Side-chain changes in a nanobody designed against RimP

The target was a bacterial ribosome maturation factor RimP C-terminal domain-containing protein, possibly a single domain of it: MAAIGTGRGPAPQEIKSFVGRKVRLELSPGSPLGDSLVGTLVGTIDAADGLVAVLEPEGRPGARVSCHYHYIRAIRPL

The starting nanobody was: QVQLVESGGGSVQAGGSLRLSCAASGKIDSAFTIGWFRQAPGKEREGVAALRLGDGSTYYADSVKGRFTVSLDNAKNTVYLQMNSLKPEDTALYYCAADRFIGPIILNRRLFFYWGQGTQVTVSA

In silico complex, binder last:
């Protein structure tokens, strides 16, 4: 593991491969939602400064969380 | 469930000021971002400014930087859009919208699920 937390965050292509799946994201320190987030990856957006993952959080149908990929340290299927 | 209600719209001459309010109710947390969008007739809804509740991070479209300011009143769960030096091209229906962002705020309407009803701002020459 590289030093400050994300030494090896998932590449955009890896994140895209989880679209449609329930996942757990491990998040960068200081995240307003804590160190992890569970939800369904409903899609991604290619933004000017990188990929944005769009999730529907577990237990909150219709809600969204948009997370820029630099803040994702790991993504795991559930 | 989050509900958003805008108010404060009206008519003003160019160079004038207006303050819009967005009152939020329901389940709101520190990841929530309140964004302001506007839509002129025949145009797409575009992002104007936003504020994330938990850390106060802000974003402004280039067309409004230096003229518009967003602020938060935590006691009332209300975000304000202070609009100064208004121009006729600021005429639009203004909406507040909300959702959660981790990382940079991106004012793309497709990233916001919760929307208010809109409040009209008209700026005459």

The site ran along the target strand from V65 to H68. Around it lay a hydrophobic patch (L27, P32, L33 and the helical Y71), further strand residues including I45 and V52, and the loop arginines R60 and R64. The nanobody met this surface mainly through CDR3, with some help from CDR1. Residues are numbered sequentially along each chain, without an antibody numbering scheme.

All structures and binding changes here were computed, and none was checked by measurement. Each variant was built on the best design so far, the incumbent, and compared with it.

The first variant was I28→L + R100→E. Binder I28, in CDR1, had no lasting contact with the target. R100, in CDR3, lay against target V65 and made a backbone hydrogen bond with S66, with its positive charge close to target R60. Predicted affinity increased greatly, and both substitutions were carried forward. E100 kept the old contacts and formed a salt bridge with R60, while L28 stayed off the target. Turning repulsion into attraction is the likely explanation, although neither substitution was tried alone.

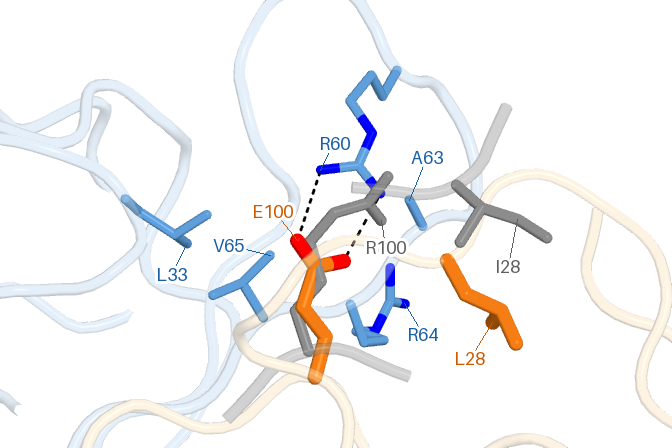
I28→L + R100→E near target R60, R64 and V65, with old side chains in gray, new ones in orange and target residues in blue. These views use one predicted model apiece and draw its polar contacts as dashes; the text follows the consensus of the predictions, so the two can differ.

A31→L enlarged a CDR1 residue that rested against target P32 and L33. This variant was predicted to bind much more weakly. Leucine touched the same residues, so the contacts alone do not explain the loss. The space beside that loop may suit only a small side chain.

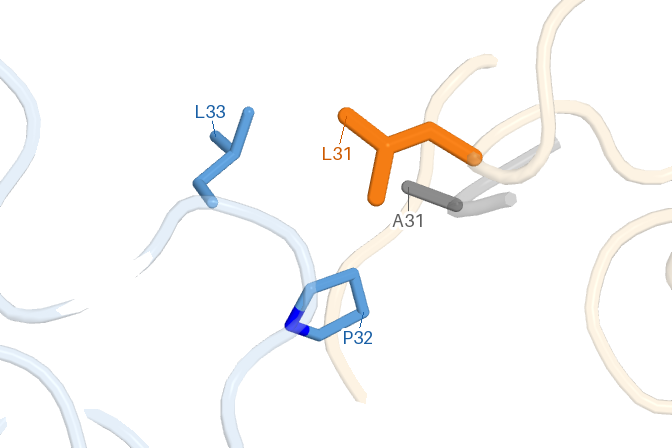
A31→L beside target P32 and L33.

F113→D replaced a CDR3 ring that lay against target V54 and R64. The result was a far poorer predicted binder. No reliable bound arrangement emerged, so its contacts could not be read. An acid beside an arginine looks attractive, but aspartate cannot cover nonpolar surface as phenylalanine does.

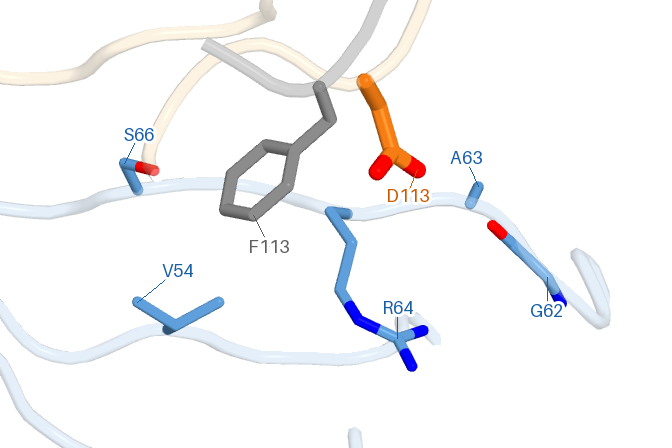
F113→D with target V54, R64 and S66.

F101→M exchanged another CDR3 ring, in contact with target V52, S66 and H68, for a flexible hydrophobic chain. Predicted affinity was essentially unchanged, and the incumbent stayed. Methionine only grazed S66, while binder D99 gained a hydrogen bond to S66 and I102 reached target V65. Either the ring contributed little or these adjustments made up for it.

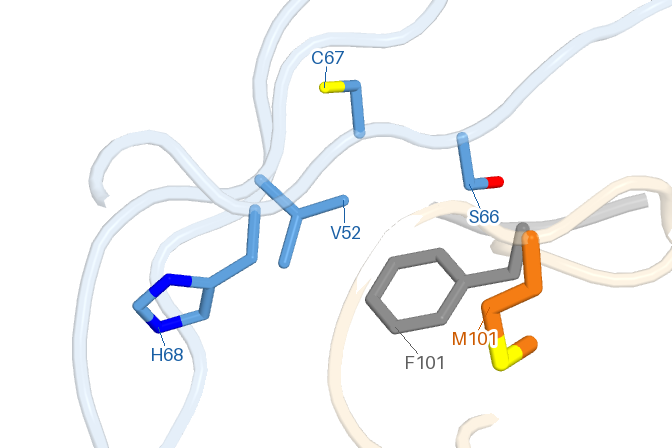
F101→M with target V52, S66 and H68.

E100→N removed the charge from the binder residue paired with target R60. It was predicted to weaken binding sharply. Asparagine kept the V65 contact and the S66 backbone bond, and added a hydrogen bond to the target's R64 backbone. The salt bridge at this position was gone, and a new one from binder D29 to R60 apparently could not replace it. With glutamate favored over both asparagine and the earlier arginine, negative charge seemed to be what position 100 needed.

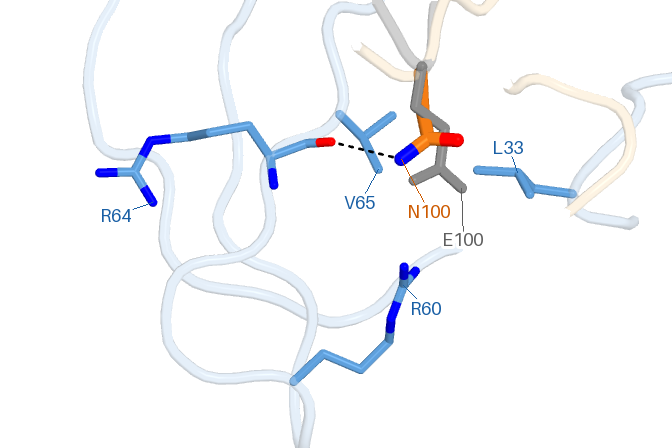
E100→N with target R60, R64 and V65.

F101→M + F113→D changed both rings at once, the first lying on target V52, S66 and H68, the second on V54 and R64. Predicted affinity decreased steeply. M101 again just brushed S66, and D113 touched R64 without forming a salt bridge. The single substitutions had already pointed to F113→D as the costly one.

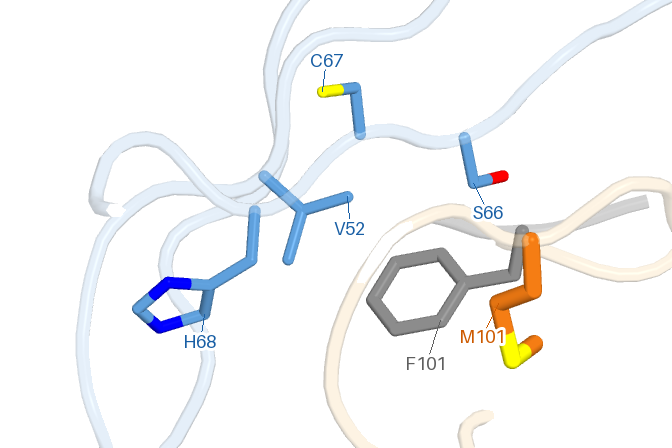
F101→M, from the F101→M + F113→D variant, with target V52, S66 and H68.

D29→N + F112→Y involved the edge of the interface. D29 in CDR1 scarcely reached target L33, and F112 in CDR3 had no persistent contact. The variant was predicted to bind about as well as the incumbent and was not kept. Both new residues were as detached as the old ones, which probably left their chemistry little to act on.

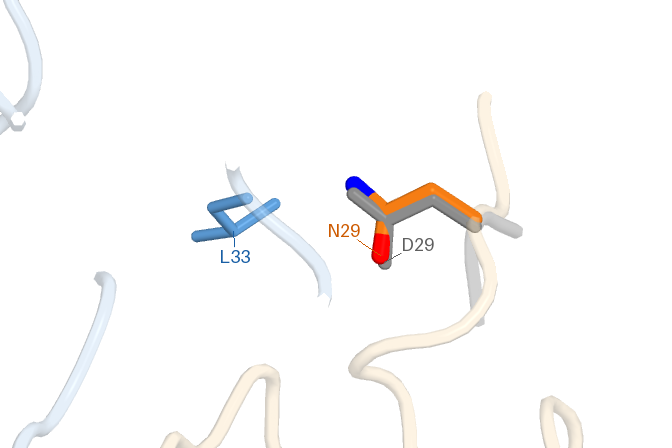
D29→N, from the D29→N + F112→Y variant, near target L33.

F101→Y + I102→L altered the middle of CDR3. F101 lay on target V52, S66 and H68. I102 sat among target L27, L33, C67 and Y71, with backbone hydrogen bonds to S66 and H68. This was a poorer predicted binder. Y101 lost the H68 contact, while L102 kept the isoleucine's partners and added target S31. The extra hydroxyl or the shifted branch point could have disturbed the fit, and the pairing left open which.

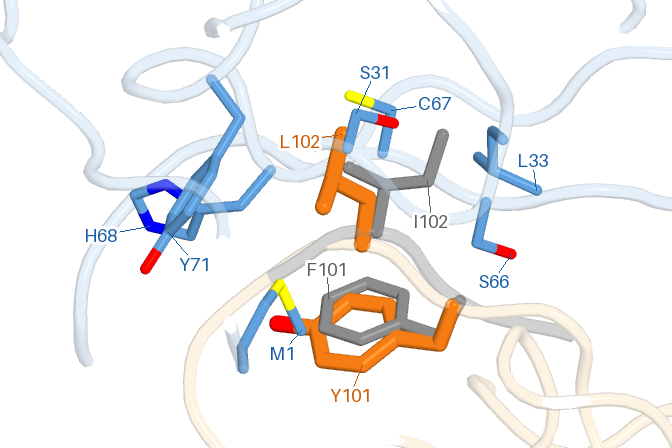
F101→Y + I102→L with target L33, S66, C67, H68 and Y71.

I106→T put a smaller, polar side chain at a CDR3 position that only skimmed target A47, D49, V52 and H68. It was predicted to bind more tightly and became the incumbent. Threonine made no steady contact, but binder Y114 gained a hydrogen bond to the backbone of target R64. Shedding a poorly buried hydrophobic group may have let the loop settle better.

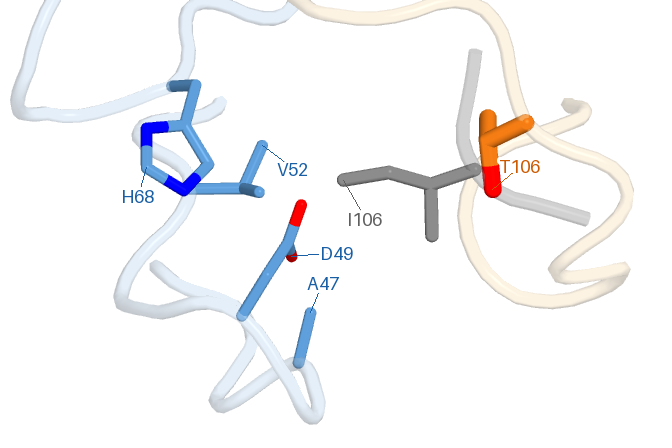
I106→T near target A47, D49, V52 and H68.

P104→Y + F113→N replaced a CDR3 proline resting on target H68 and Y71, along with the ring on V54 and R64. Predicted affinity fell far below the incumbent's, and the complex could not be modelled with confidence. Losing proline's rigidity, adding tyrosine's bulk or putting another small polar residue at 113 could each have contributed.

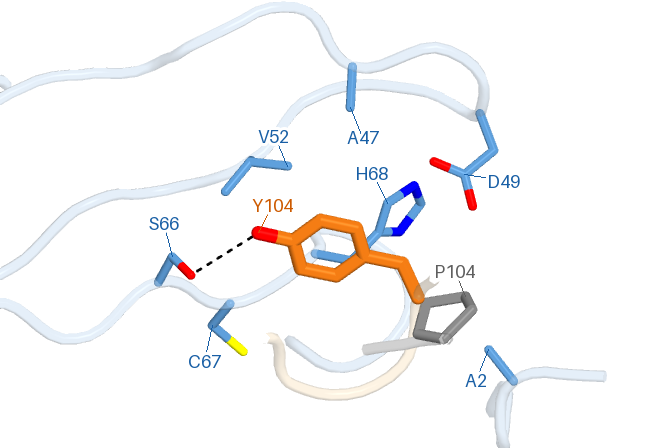
P104→Y, from the P104→Y + F113→N variant, with target V52, C67 and H68.

F113→D was then tried on the incumbent carrying T106, where the ring still contacted target V54 and R64. Once more it was predicted to weaken binding greatly. Aspartate touched R64 but not V54, and nearby binder L111 lost its contact with target I45. The ring may therefore have helped to position its neighbors as well.

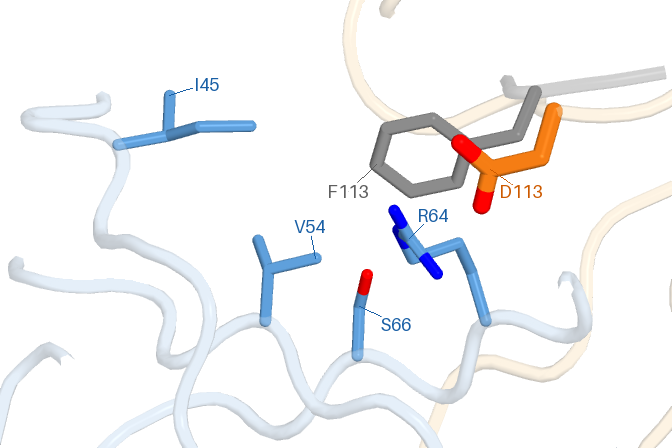
F113→D with target I45, V54 and R64.

A31→L + N108→S changed the alanine against target P32 and L33 and a CDR3 asparagine that lightly touched target A47. The pair made a much poorer predicted binder. L31 kept the alanine's partners, and S108 had no stable contact. Since A31→L had been costly alone, it was the likelier cause here too.

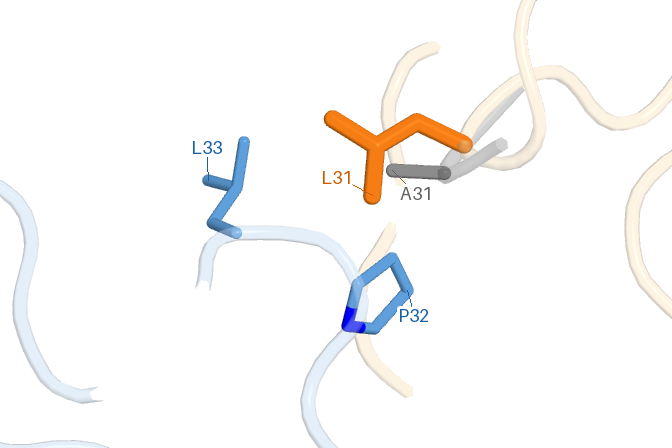
A31→L, from the A31→L + N108→S variant, beside target P32 and L33.

I102→T + R110→Q changed the isoleucine among target L27, L33, C67 and Y71, and a CDR3 arginine at the fringe of target I45 and D46. A large decrease in predicted affinity followed. T102 kept the backbone bonds, touched target P32 and hydrogen-bonded to S31, but no longer reached L27. Q110 settled against I45, and binder A31 lost target L33. A smaller, polar residue probably filled the hydrophobic patch less well, though losing the positive charge near D46 may also have mattered.

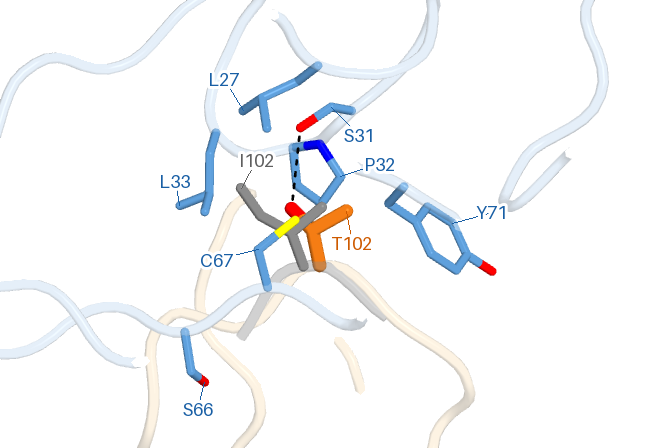
I102→T, from the I102→T + R110→Q variant, with target L27, S31, L33, C67 and Y71.

D29→N + D99→L removed two acids from the binder, one in marginal contact with target L33 and the other, in CDR3, with S66. The variant was predicted to bind more tightly, and both substitutions joined the incumbent. The new residues touched the target just as lightly, so contacts did not account for the gain. D29→N had appeared earlier in a pair with no net effect, which hints at D99→L without isolating it.

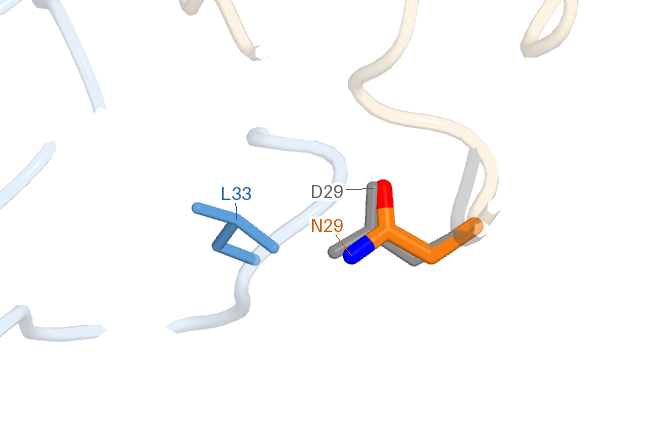
D29→N, from the D29→N + D99→L variant, near target L33.

In F101→M + F112→Y, binder F101 now started out against target V52, S66, C67 and H68, while F112 still made no steady contact. Predicted affinity held level, and the incumbent was retained. Methionine kept all those partners except C67, and Y112 stayed clear of the target. This again suggested that position 101 did not require a ring.

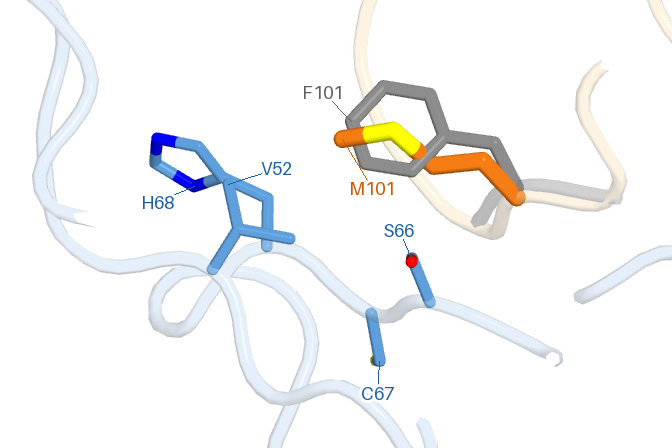
F101→M, from the F101→M + F112→Y variant, with target V52, S66, C67 and H68.

G103→W + F113→W added bulk at a CDR3 glycine just within reach of target H68 and Y71, and at the phenylalanine lying on R64. This variant was predicted to bind far more weakly. Both tryptophans found contacts: W103 lay on Y71 with a hydrogen bond involving the backbone, and W113 met V54 and R64 and hydrogen-bonded to S66. However, binder F101 shifted from target V52 and H68 to P32 and L33, and I102 lost L27. The larger rings seem to have displaced the center of the loop, and either could have been responsible.

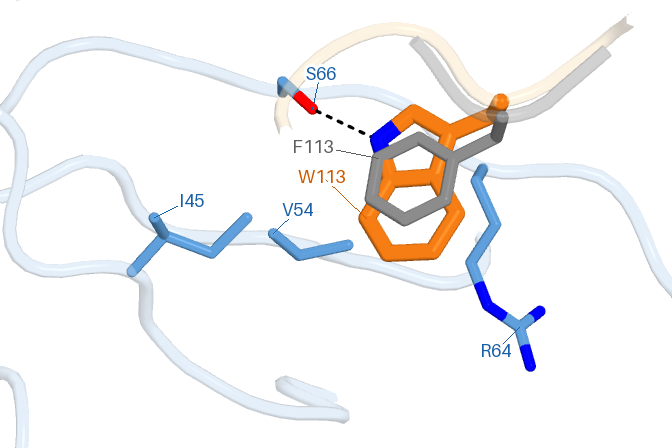
F113→W, from the G103→W + F113→W variant, with target V54, R64 and S66.

I102→L + L111→I swapped isomers at two CDR3 positions. I102 contacted target L27, P32, L33, C67 and Y71, and L111 lay on target I45 and V52. Predicted affinity decreased. I111 kept its partners, whereas L102 held the backbone bonds and gained S31 but lost P32 and L33. Both variants containing L102 had fared worse, suggesting a preference for isoleucine's shape, though each carried a second substitution.

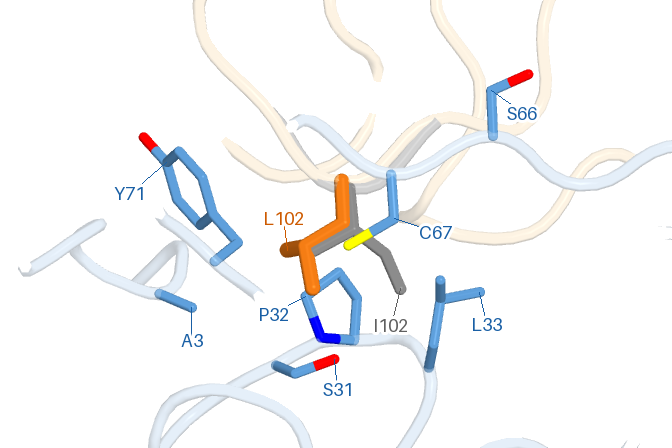
I102→L, from the I102→L + L111→I variant, with target S31, P32, L33, C67 and Y71.

The best design overall carried I28→L + D29→N + D99→L + R100→E + I106→T. It had a confidently modelled interface and was predicted to bind far more tightly than the starting nanobody.

Its sequence was: QVQLVESGGGSVQAGGSLRLSCAASGKLNSAFTIGWFRQAPGKEREGVAALRLGDGSTYYADSVKGRFTVSLDNAKNTVYLQMNSLKPEDTALYYCAALEFIGPITLNRRLFFYWGQGTQVTVSA

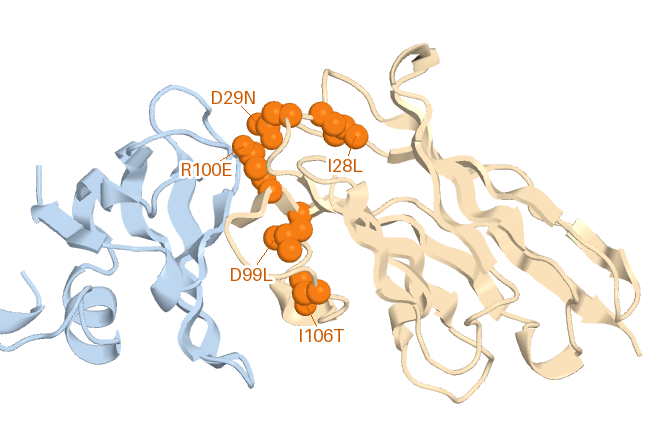
The whole final complex, with the target in pale blue, the nanobody in pale orange and side chains that differ from the start as orange spheres.

The predictions favor a CDR3 that pairs with the target strand through backbone hydrogen bonds, from binder position 100 to S66 and from 102 to S66 and H68. Along that stretch, they favor glutamate at 100 facing target R60, a hydrophobic residue such as phenylalanine or methionine at 101, and isoleucine at 102 in the patch formed by target L27, L33, C67 and Y71. On the flanks, they favor a small alanine at 31 against target P32 and L33, and phenylalanine at 113 against R64. Binder P104 on target H68 and Y71, and L111 on I45 and V52, completed the modelled interface, though neither was changed alone.

At the margins, threonine was preferred to isoleucine at binder position 106, and the uncharged pair N29 and L99 to two aspartates. The clearest things to avoid are loss of the negative charge at 100, leucine at 31 and aspartate at 113. Paired substitutions also argue, less firmly, against replacing I102 or adding large rings at 103 and 104.